# An antibody Fv against a stress-response A/B barrel protein

The starting design is an antibody Fv that sits across the helices and neighboring strands of a stress-response A/B barrel domain-containing protein from the Bacteroidota/Chlorobiota group.

Target: MLKHIVMFKLKEDYQGKDKSSLAKEIKEALEKLPSLIPQIKHYEVGINQLDDPRAYDIVLVSAFENKDELEIYRNHSAHKKTLEFILERALDAKVVDYFI

Starting design: VH: DVQLQESGPSLVKPSQTLSLTCSVTGDSVSPFEQSWIRKFPGNRLEYMGYVDYTGDTYYNPSLKSRISITRDTSKNQYYLDLNSVTTEDTATYYCANYMDKYWGQGTLVTVSA VL: DIVLTQSPATLSVTPGNSVSLSCRASQSVDDSLHWYQQKSHESPRLLIKFADERHSGIPSRFSGSGSGTDFTLSINSVETEDFGMYFCQQDATPPHTFGGGTKLEIK

All structures and binding outcomes here are computer predictions, not measurements. Numbering is sequential along each chain, and residues without a heavy-chain or light-chain label belong to the target.

Heavy-chain Pro31 rests on Leu87, Asp92 and Ala93, heavy-chain Tyr53 on Phe8 and Leu83, heavy-chain Thr54 on Val95, and heavy-chain Met99 on Lys80, Leu83 and Glu84. Light-chain Phe50 covers Ser77, Lys80 and Lys81. Salt bridges join light-chain Asp31 and Glu53 to Lys81, light-chain Asp91 to Lys80, and light-chain Lys49 to Glu84.

## Round 1

Relative to the starting design, heavy-chain Pro31→Glu + Tyr53→His + light-chain Asp31→Ser + Ser32→Tyr is predicted to bind far worse. The variant cannot be placed reliably, so its contacts are unknown. Polar replacements facing Phe8, Leu83 and Leu87 may be costly, but no single edit can be blamed. The start remains the running best.

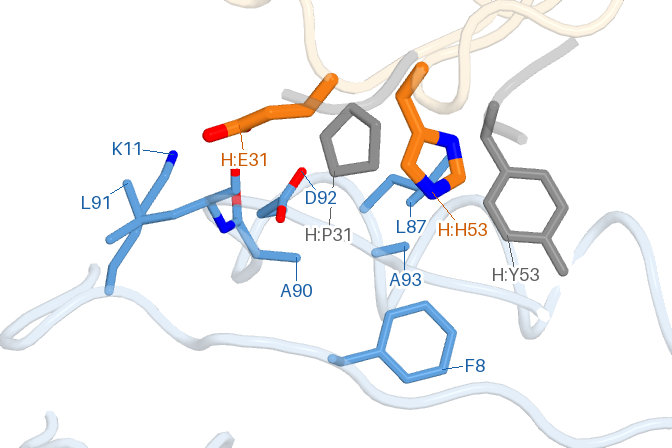
Heavy-chain Tyr53→His + Pro31→Glu is overlaid on the earlier pose, with old side chains gray, new ones orange, and target residues, including Phe8, Leu87 and Asp92, blue. Throughout, dashed lines are the polar contacts of just the one model drawn; the description keeps to bonds found in a majority of the models.

## Round 2

Consider heavy-chain Asp100→Arg, which leaves predicted binding about the same. Neither side chain holds a steady target contact, which may explain why reversing the charge matters so little. Elsewhere, heavy-chain Phe32 reaches Leu91 and heavy-chain Glu33 reaches Leu87, while heavy-chain Met99 leaves Leu83. The edit is not kept.

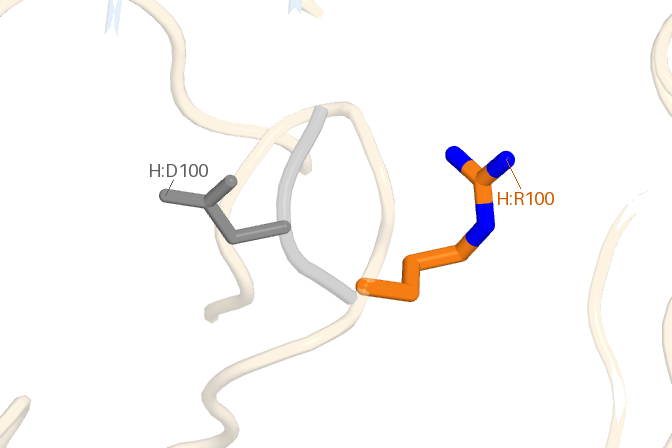
Heavy-chain Asp100→Arg is shown with the old binder overlaid on the new pose and no target residue near enough to draw.

## Round 3

As a result of heavy-chain Val29→Phe + Tyr53→Leu + Met99→Lys + light-chain Pro94→His, predicted affinity falls. Heavy-chain position 53 exchanges Phe8 and Leu83 for Val95, and heavy-chain position 99 retains only Lys80. Heavy-chain position 29 has no steady contact either way. Light-chain His94 hydrogen-bonds to Glu71 and Asn75, but the lost nonpolar packing plausibly outweighs this. The set is dropped.

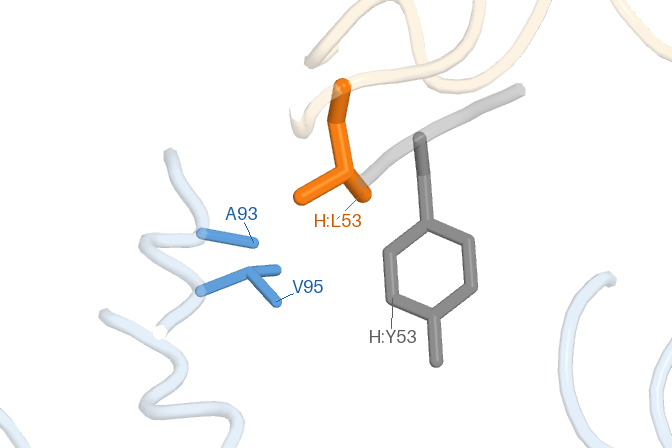
Heavy-chain Tyr53→Leu appears beside Ala93 and Val95, with the old binder overlaid on the new pose.

## Round 4

Heavy-chain Thr54→Leu registers a predicted affinity gain. Threonine meets only Val95, whereas leucine also reaches Val6 and Ala93, and heavy-chain Pro31 picks up Leu91. A fully nonpolar side chain appears to suit this hydrophobic strand surface better than one bearing a hydroxyl. This design becomes the running best.

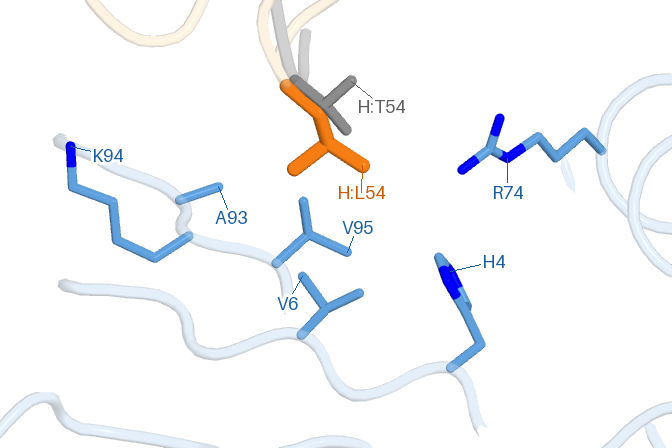
Heavy-chain Thr54→Leu is shown among target residues including Val6, Ala93 and Val95.

## Round 5

The computed effect of heavy-chain Leu54→Tyr on binding is strongly negative. Tyrosine leaves Val6, Ala93 and Val95 to lie against Leu70 and hydrogen-bond to Asp97, and the pose shifts. Heavy-chain Val29 and Phe32 gain contact with Leu87, but heavy-chain Pro31 loses Ala90, Leu91 and Asp92, and heavy-chain Asp52 approaches the like-charged Glu71. The ring is probably too bulky for leucine's site. Leucine stays.

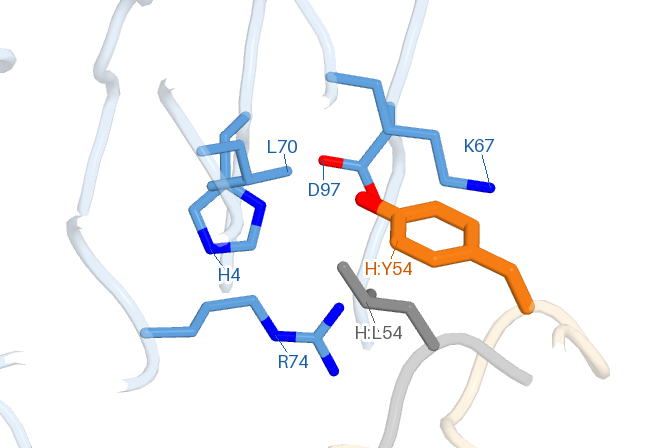
Heavy-chain Leu54→Tyr appears near Leu70, Arg74 and Asp97, with the old binder overlaid on the new pose.

## Round 6

Relative to the running best, heavy-chain Ser28→Arg is expected to bind about the same. Serine only grazes Lys11, Ala90 and Leu91, and arginine finds no lasting partner. At this rim position, extra length and charge seem to add nothing, and serine is retained.

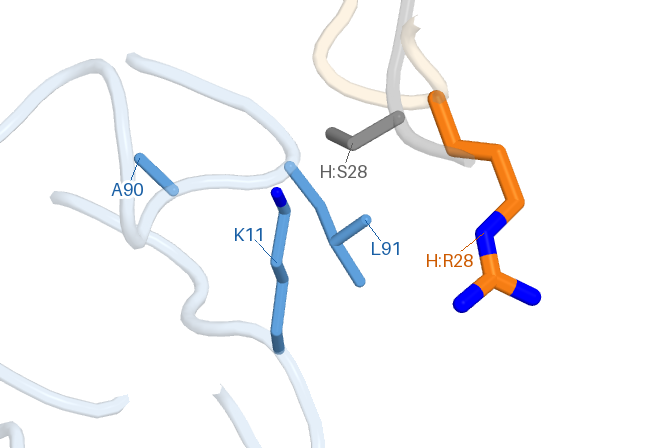
Heavy-chain Ser28→Arg is drawn with Lys11, Ala90 and Leu91.

## Round 7

Consider heavy-chain Tyr53→Glu + Asp56→Glu + light-chain Ser32→Arg + Phe50→His, which greatly worsens modelled binding. Heavy-chain Glu53 keeps Leu83 and Leu87 but loses Phe8 and Ala93, while heavy-chain Glu56 preserves a salt bridge to Arg74. Light-chain His50 gives up Ser77 and Lys80 and hydrogen-bonds to Glu84, and light-chain Arg32 presses against Lys80. Salt bridges from light-chain Glu53 to Lys81 and heavy-chain Lys101 to Glu88 disappear.

A carboxylate among leucines and an arginine beside a lysine are both plausible penalties, though their shares cannot be separated. None of the edits is kept.

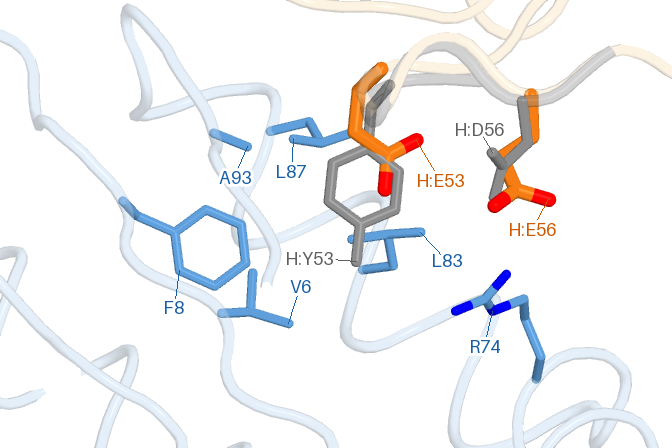
Heavy-chain Tyr53→Glu + Asp56→Glu is shown with target residues including Phe8, Arg74, Leu83 and Leu87.

## Round 8

As a result of heavy-chain Ser30→Ala, predicted affinity is essentially neither gained nor lost. Serine skims Ala90, Leu91 and Asp92, whereas alanine settles on Leu91. Heavy-chain Lys101 gains contact with Glu84 as heavy-chain Pro31 loses Ala90. These small exchanges may cancel, and the running best stands.

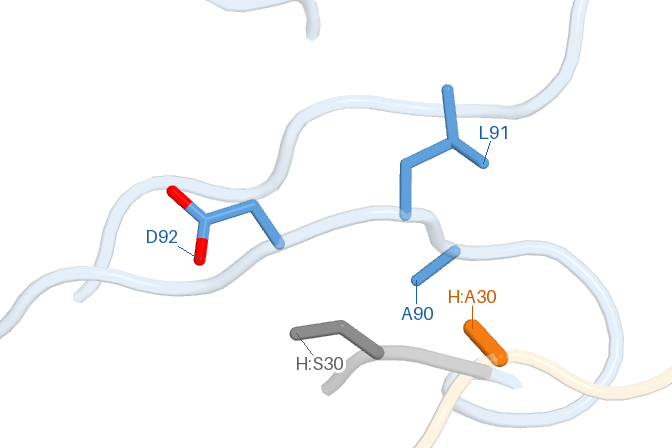
Heavy-chain Ser30→Ala appears beside Ala90, Leu91 and Asp92.

## Round 9

Heavy-chain Tyr58→Phe + Tyr98→Lys + light-chain Ser32→Pro + Phe50→Trp registers a large predicted affinity loss. Without its hydroxyl, heavy-chain position 58 cannot hydrogen-bond to Arg74. Heavy-chain position 98 loses both its packing and its backbone hydrogen bond with Leu87. Light-chain Trp50 trades Ser77 for a hydrogen bond to Glu84, while light-chain position 32 stays marginal. Heavy-chain Lys101 also loses its salt bridge to Glu88. Several losses probably add up, and the set is discarded.

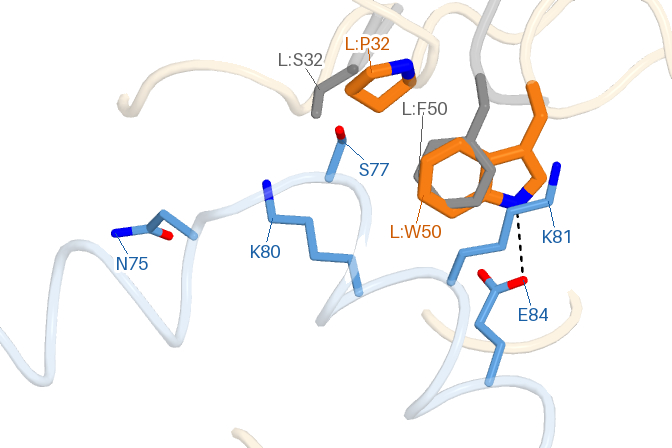
Light-chain Phe50→Trp + Ser32→Pro is drawn with Asn75, Ser77, Lys80, Lys81 and Glu84.

## Round 10

The effect of light-chain Pro94→Ser on predicted binding is positive. Proline lies against Asn75 and serine merely brushes Glu71, so direct contacts do not explain the gain. It may be indirect, with a less constrained loop letting neighbors resettle around Arg74. Heavy-chain Tyr50 now hydrogen-bonds to that arginine and heavy-chain Tyr58 leans on it, while heavy-chain Asp56 loses its salt bridge. The edit joins heavy-chain Leu54 in the running best.

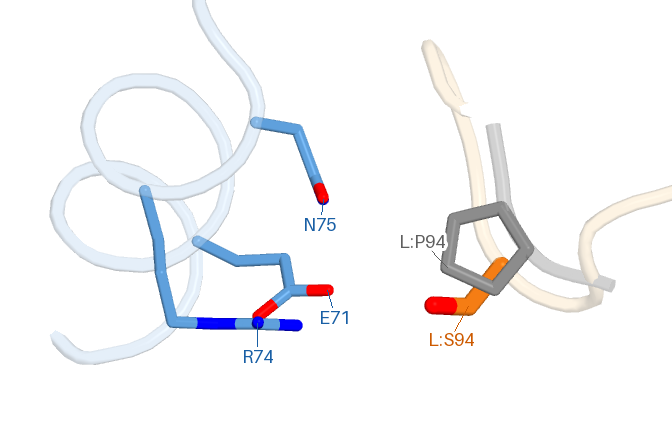
Light-chain Pro94→Ser is shown with Glu71, Arg74 and Asn75.

## Round 11

Relative to the running best, heavy-chain Pro31→Arg + Phe32→Trp + Tyr98→Phe + light-chain His96→Tyr is predicted to bind better. Heavy-chain Arg31 replaces proline's packing with a hydrogen bond to the Leu91 backbone. Where phenylalanine hardly reached Leu87, heavy-chain Trp32 covers Leu87, Ala90, Leu91 and Asp92 and hydrogen-bonds to the Leu87 backbone. Heavy-chain Phe98 extends its contact from Leu87 to Glu84 and Glu88. Light-chain Tyr96 hydrogen-bonds to Asn75 and Lys80, where histidine had no steady partner.

Broader aromatic coverage is a reasonable explanation, although no edit is isolated. All are carried forward.

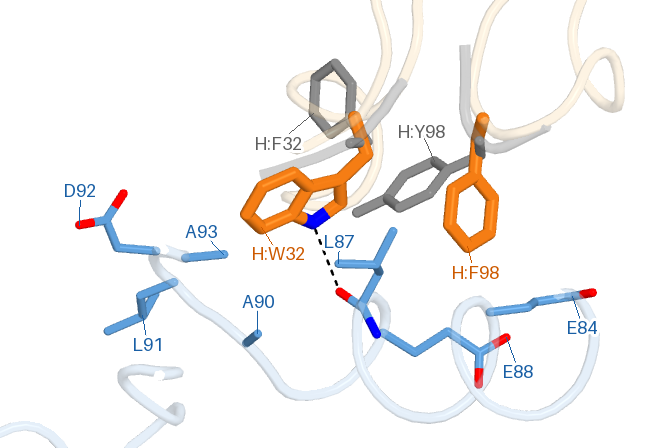
Heavy-chain Phe32→Trp + Tyr98→Phe appears with target residues including Glu84, Leu87, Glu88 and Leu91.

## Round 12

Consider heavy-chain Arg31→Ile, which leaves computed binding about level. Isoleucine swaps the hydrogen bond to Leu91 for packing across Leu87, Ala90, Leu91 and Asp92, and light-chain Lys49 gains a salt bridge to Glu84. Meanwhile, heavy-chain Trp32 loses its hold on Leu87, and heavy-chain Ser28 its hydrogen bond to Lys11. Isoleucine and tryptophan may compete for the same surface. Arginine stays.

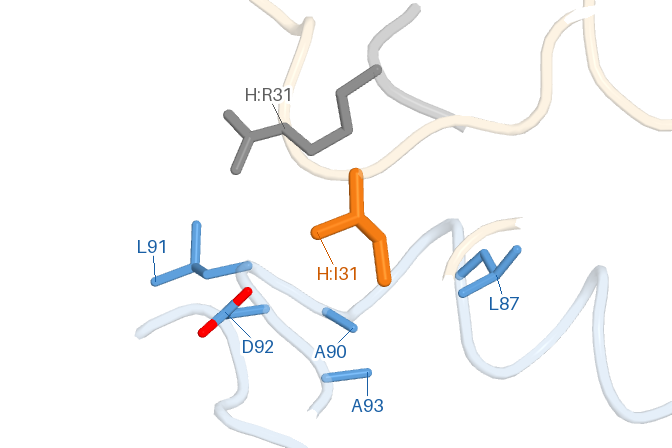
Heavy-chain Arg31→Ile is drawn with Leu87, Ala90, Leu91, Asp92 and Ala93.

## Round 13

As a result of light-chain Asp31→Thr, expected affinity scarcely moves. Threonine keeps the hydrogen bond to Ser77 but forfeits the salt bridge to Lys81. That bridge seems dispensable, perhaps because light-chain Glu53 also pairs with the lysine. The edit is not adopted.

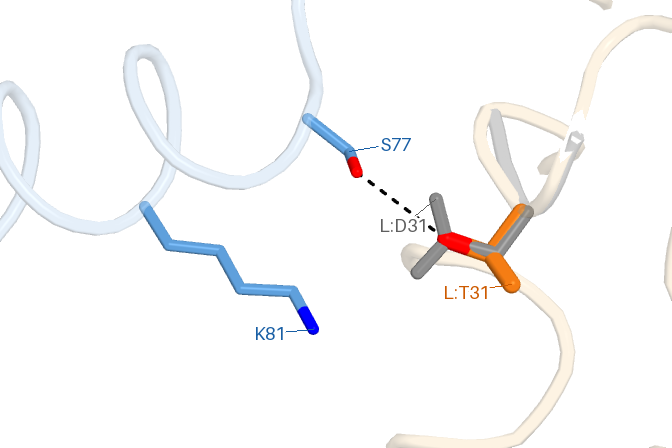
Light-chain Asp31→Thr appears beside Ser77 and Lys81.

## Round 14

Heavy-chain Leu54→Val registers little change in predicted affinity. Valine keeps Ala93 and Val95 and adds Lys94, while heavy-chain Tyr53 reaches Val6. Because valine resembles threonine in size and shape, this suggests that the gain in round 4 owes more to nonpolar character than to length. Leucine is retained.

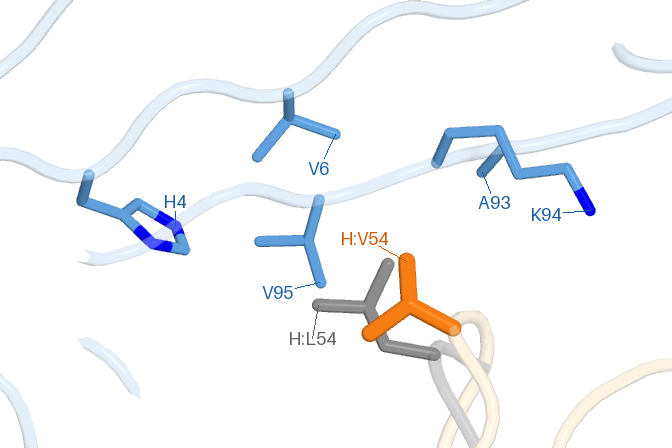
Heavy-chain Leu54→Val is shown with His4, Val6, Ala93, Lys94 and Val95.

## Round 15

The modelled effect of heavy-chain Tyr53→Trp on binding is negative. Tryptophan keeps Phe8, Leu83, Leu87 and Ala93 and adds Val6, so the contacts alone do not explain the loss. The larger ring may fit less comfortably between helix and strands. Tyrosine stays.

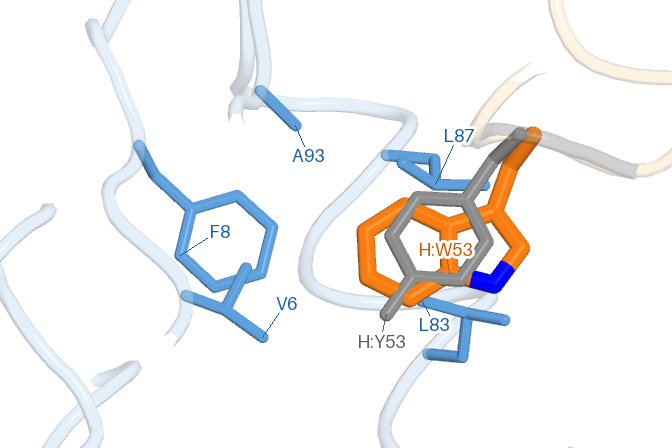
Heavy-chain Tyr53→Trp appears among Val6, Phe8, Leu83, Leu87 and Ala93.

## The resulting design

The overall best design comes from round 11 and carries heavy-chain Pro31→Arg + Phe32→Trp + Thr54→Leu + Tyr98→Phe + light-chain Pro94→Ser + His96→Tyr. It is predicted to bind far better than the start, and its interface is modelled with confidence.

Final design: VH: DVQLQESGPSLVKPSQTLSLTCSVTGDSVSRWEQSWIRKFPGNRLEYMGYVDYLGDTYYNPSLKSRISITRDTSKNQYYLDLNSVTTEDTATYYCANFMDKYWGQGTLVTVSA VL: DIVLTQSPATLSVTPGNSVSLSCRASQSVDDSLHWYQQKSHESPRLLIKFADERHSGIPSRFSGSGSGTDFTLSINSVETEDFGMYFCQQDATSPYTFGGGTKLEIK

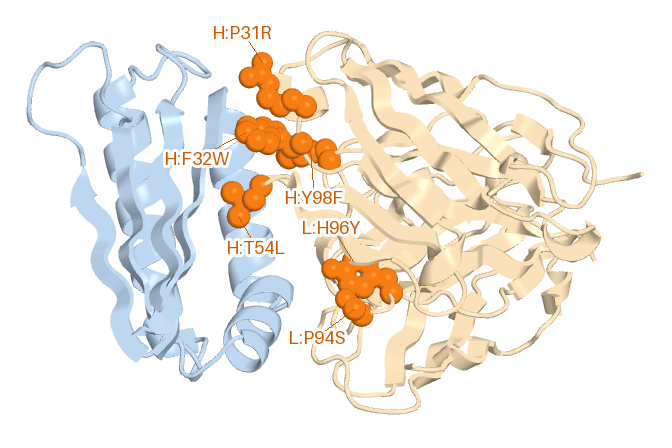
The whole complex shows the target in pale blue and the binder in pale orange, with side chains that differ from the start as orange spheres.

## What this target wants from a binder

The predictions favor closely fitted nonpolar coverage of Phe8, Leu83, Leu87, Ala93 and Val95. Tyrosine fares best of the residues tried at heavy-chain position 53, and heavy-chain position 54 prefers an aliphatic side chain, leucine or valine. Heavy-chain Trp32 and Phe98 extend the coverage around Leu87, though their support comes from a combined change.

Around this core, the favored design supplies polar partners: heavy-chain Tyr50 and Tyr58 for Arg74, light-chain Tyr96 for Asn75, and light-chain Asp91 and Glu53 for Lys80 and Lys81, which light-chain Phe50 also covers. Serine is preferred to proline at light-chain position 94. Heavy-chain positions 28, 30, 31 and 100 and light-chain position 31 tolerate the single edits tried.

The predictions argue against oversized rings in the core, namely tryptophan at heavy-chain position 53 and tyrosine at heavy-chain position 54. Less certainly, since these edits came in groups, they also disfavor charged side chains at heavy-chain positions 53, 98 and 99, which face the target's helical leucines.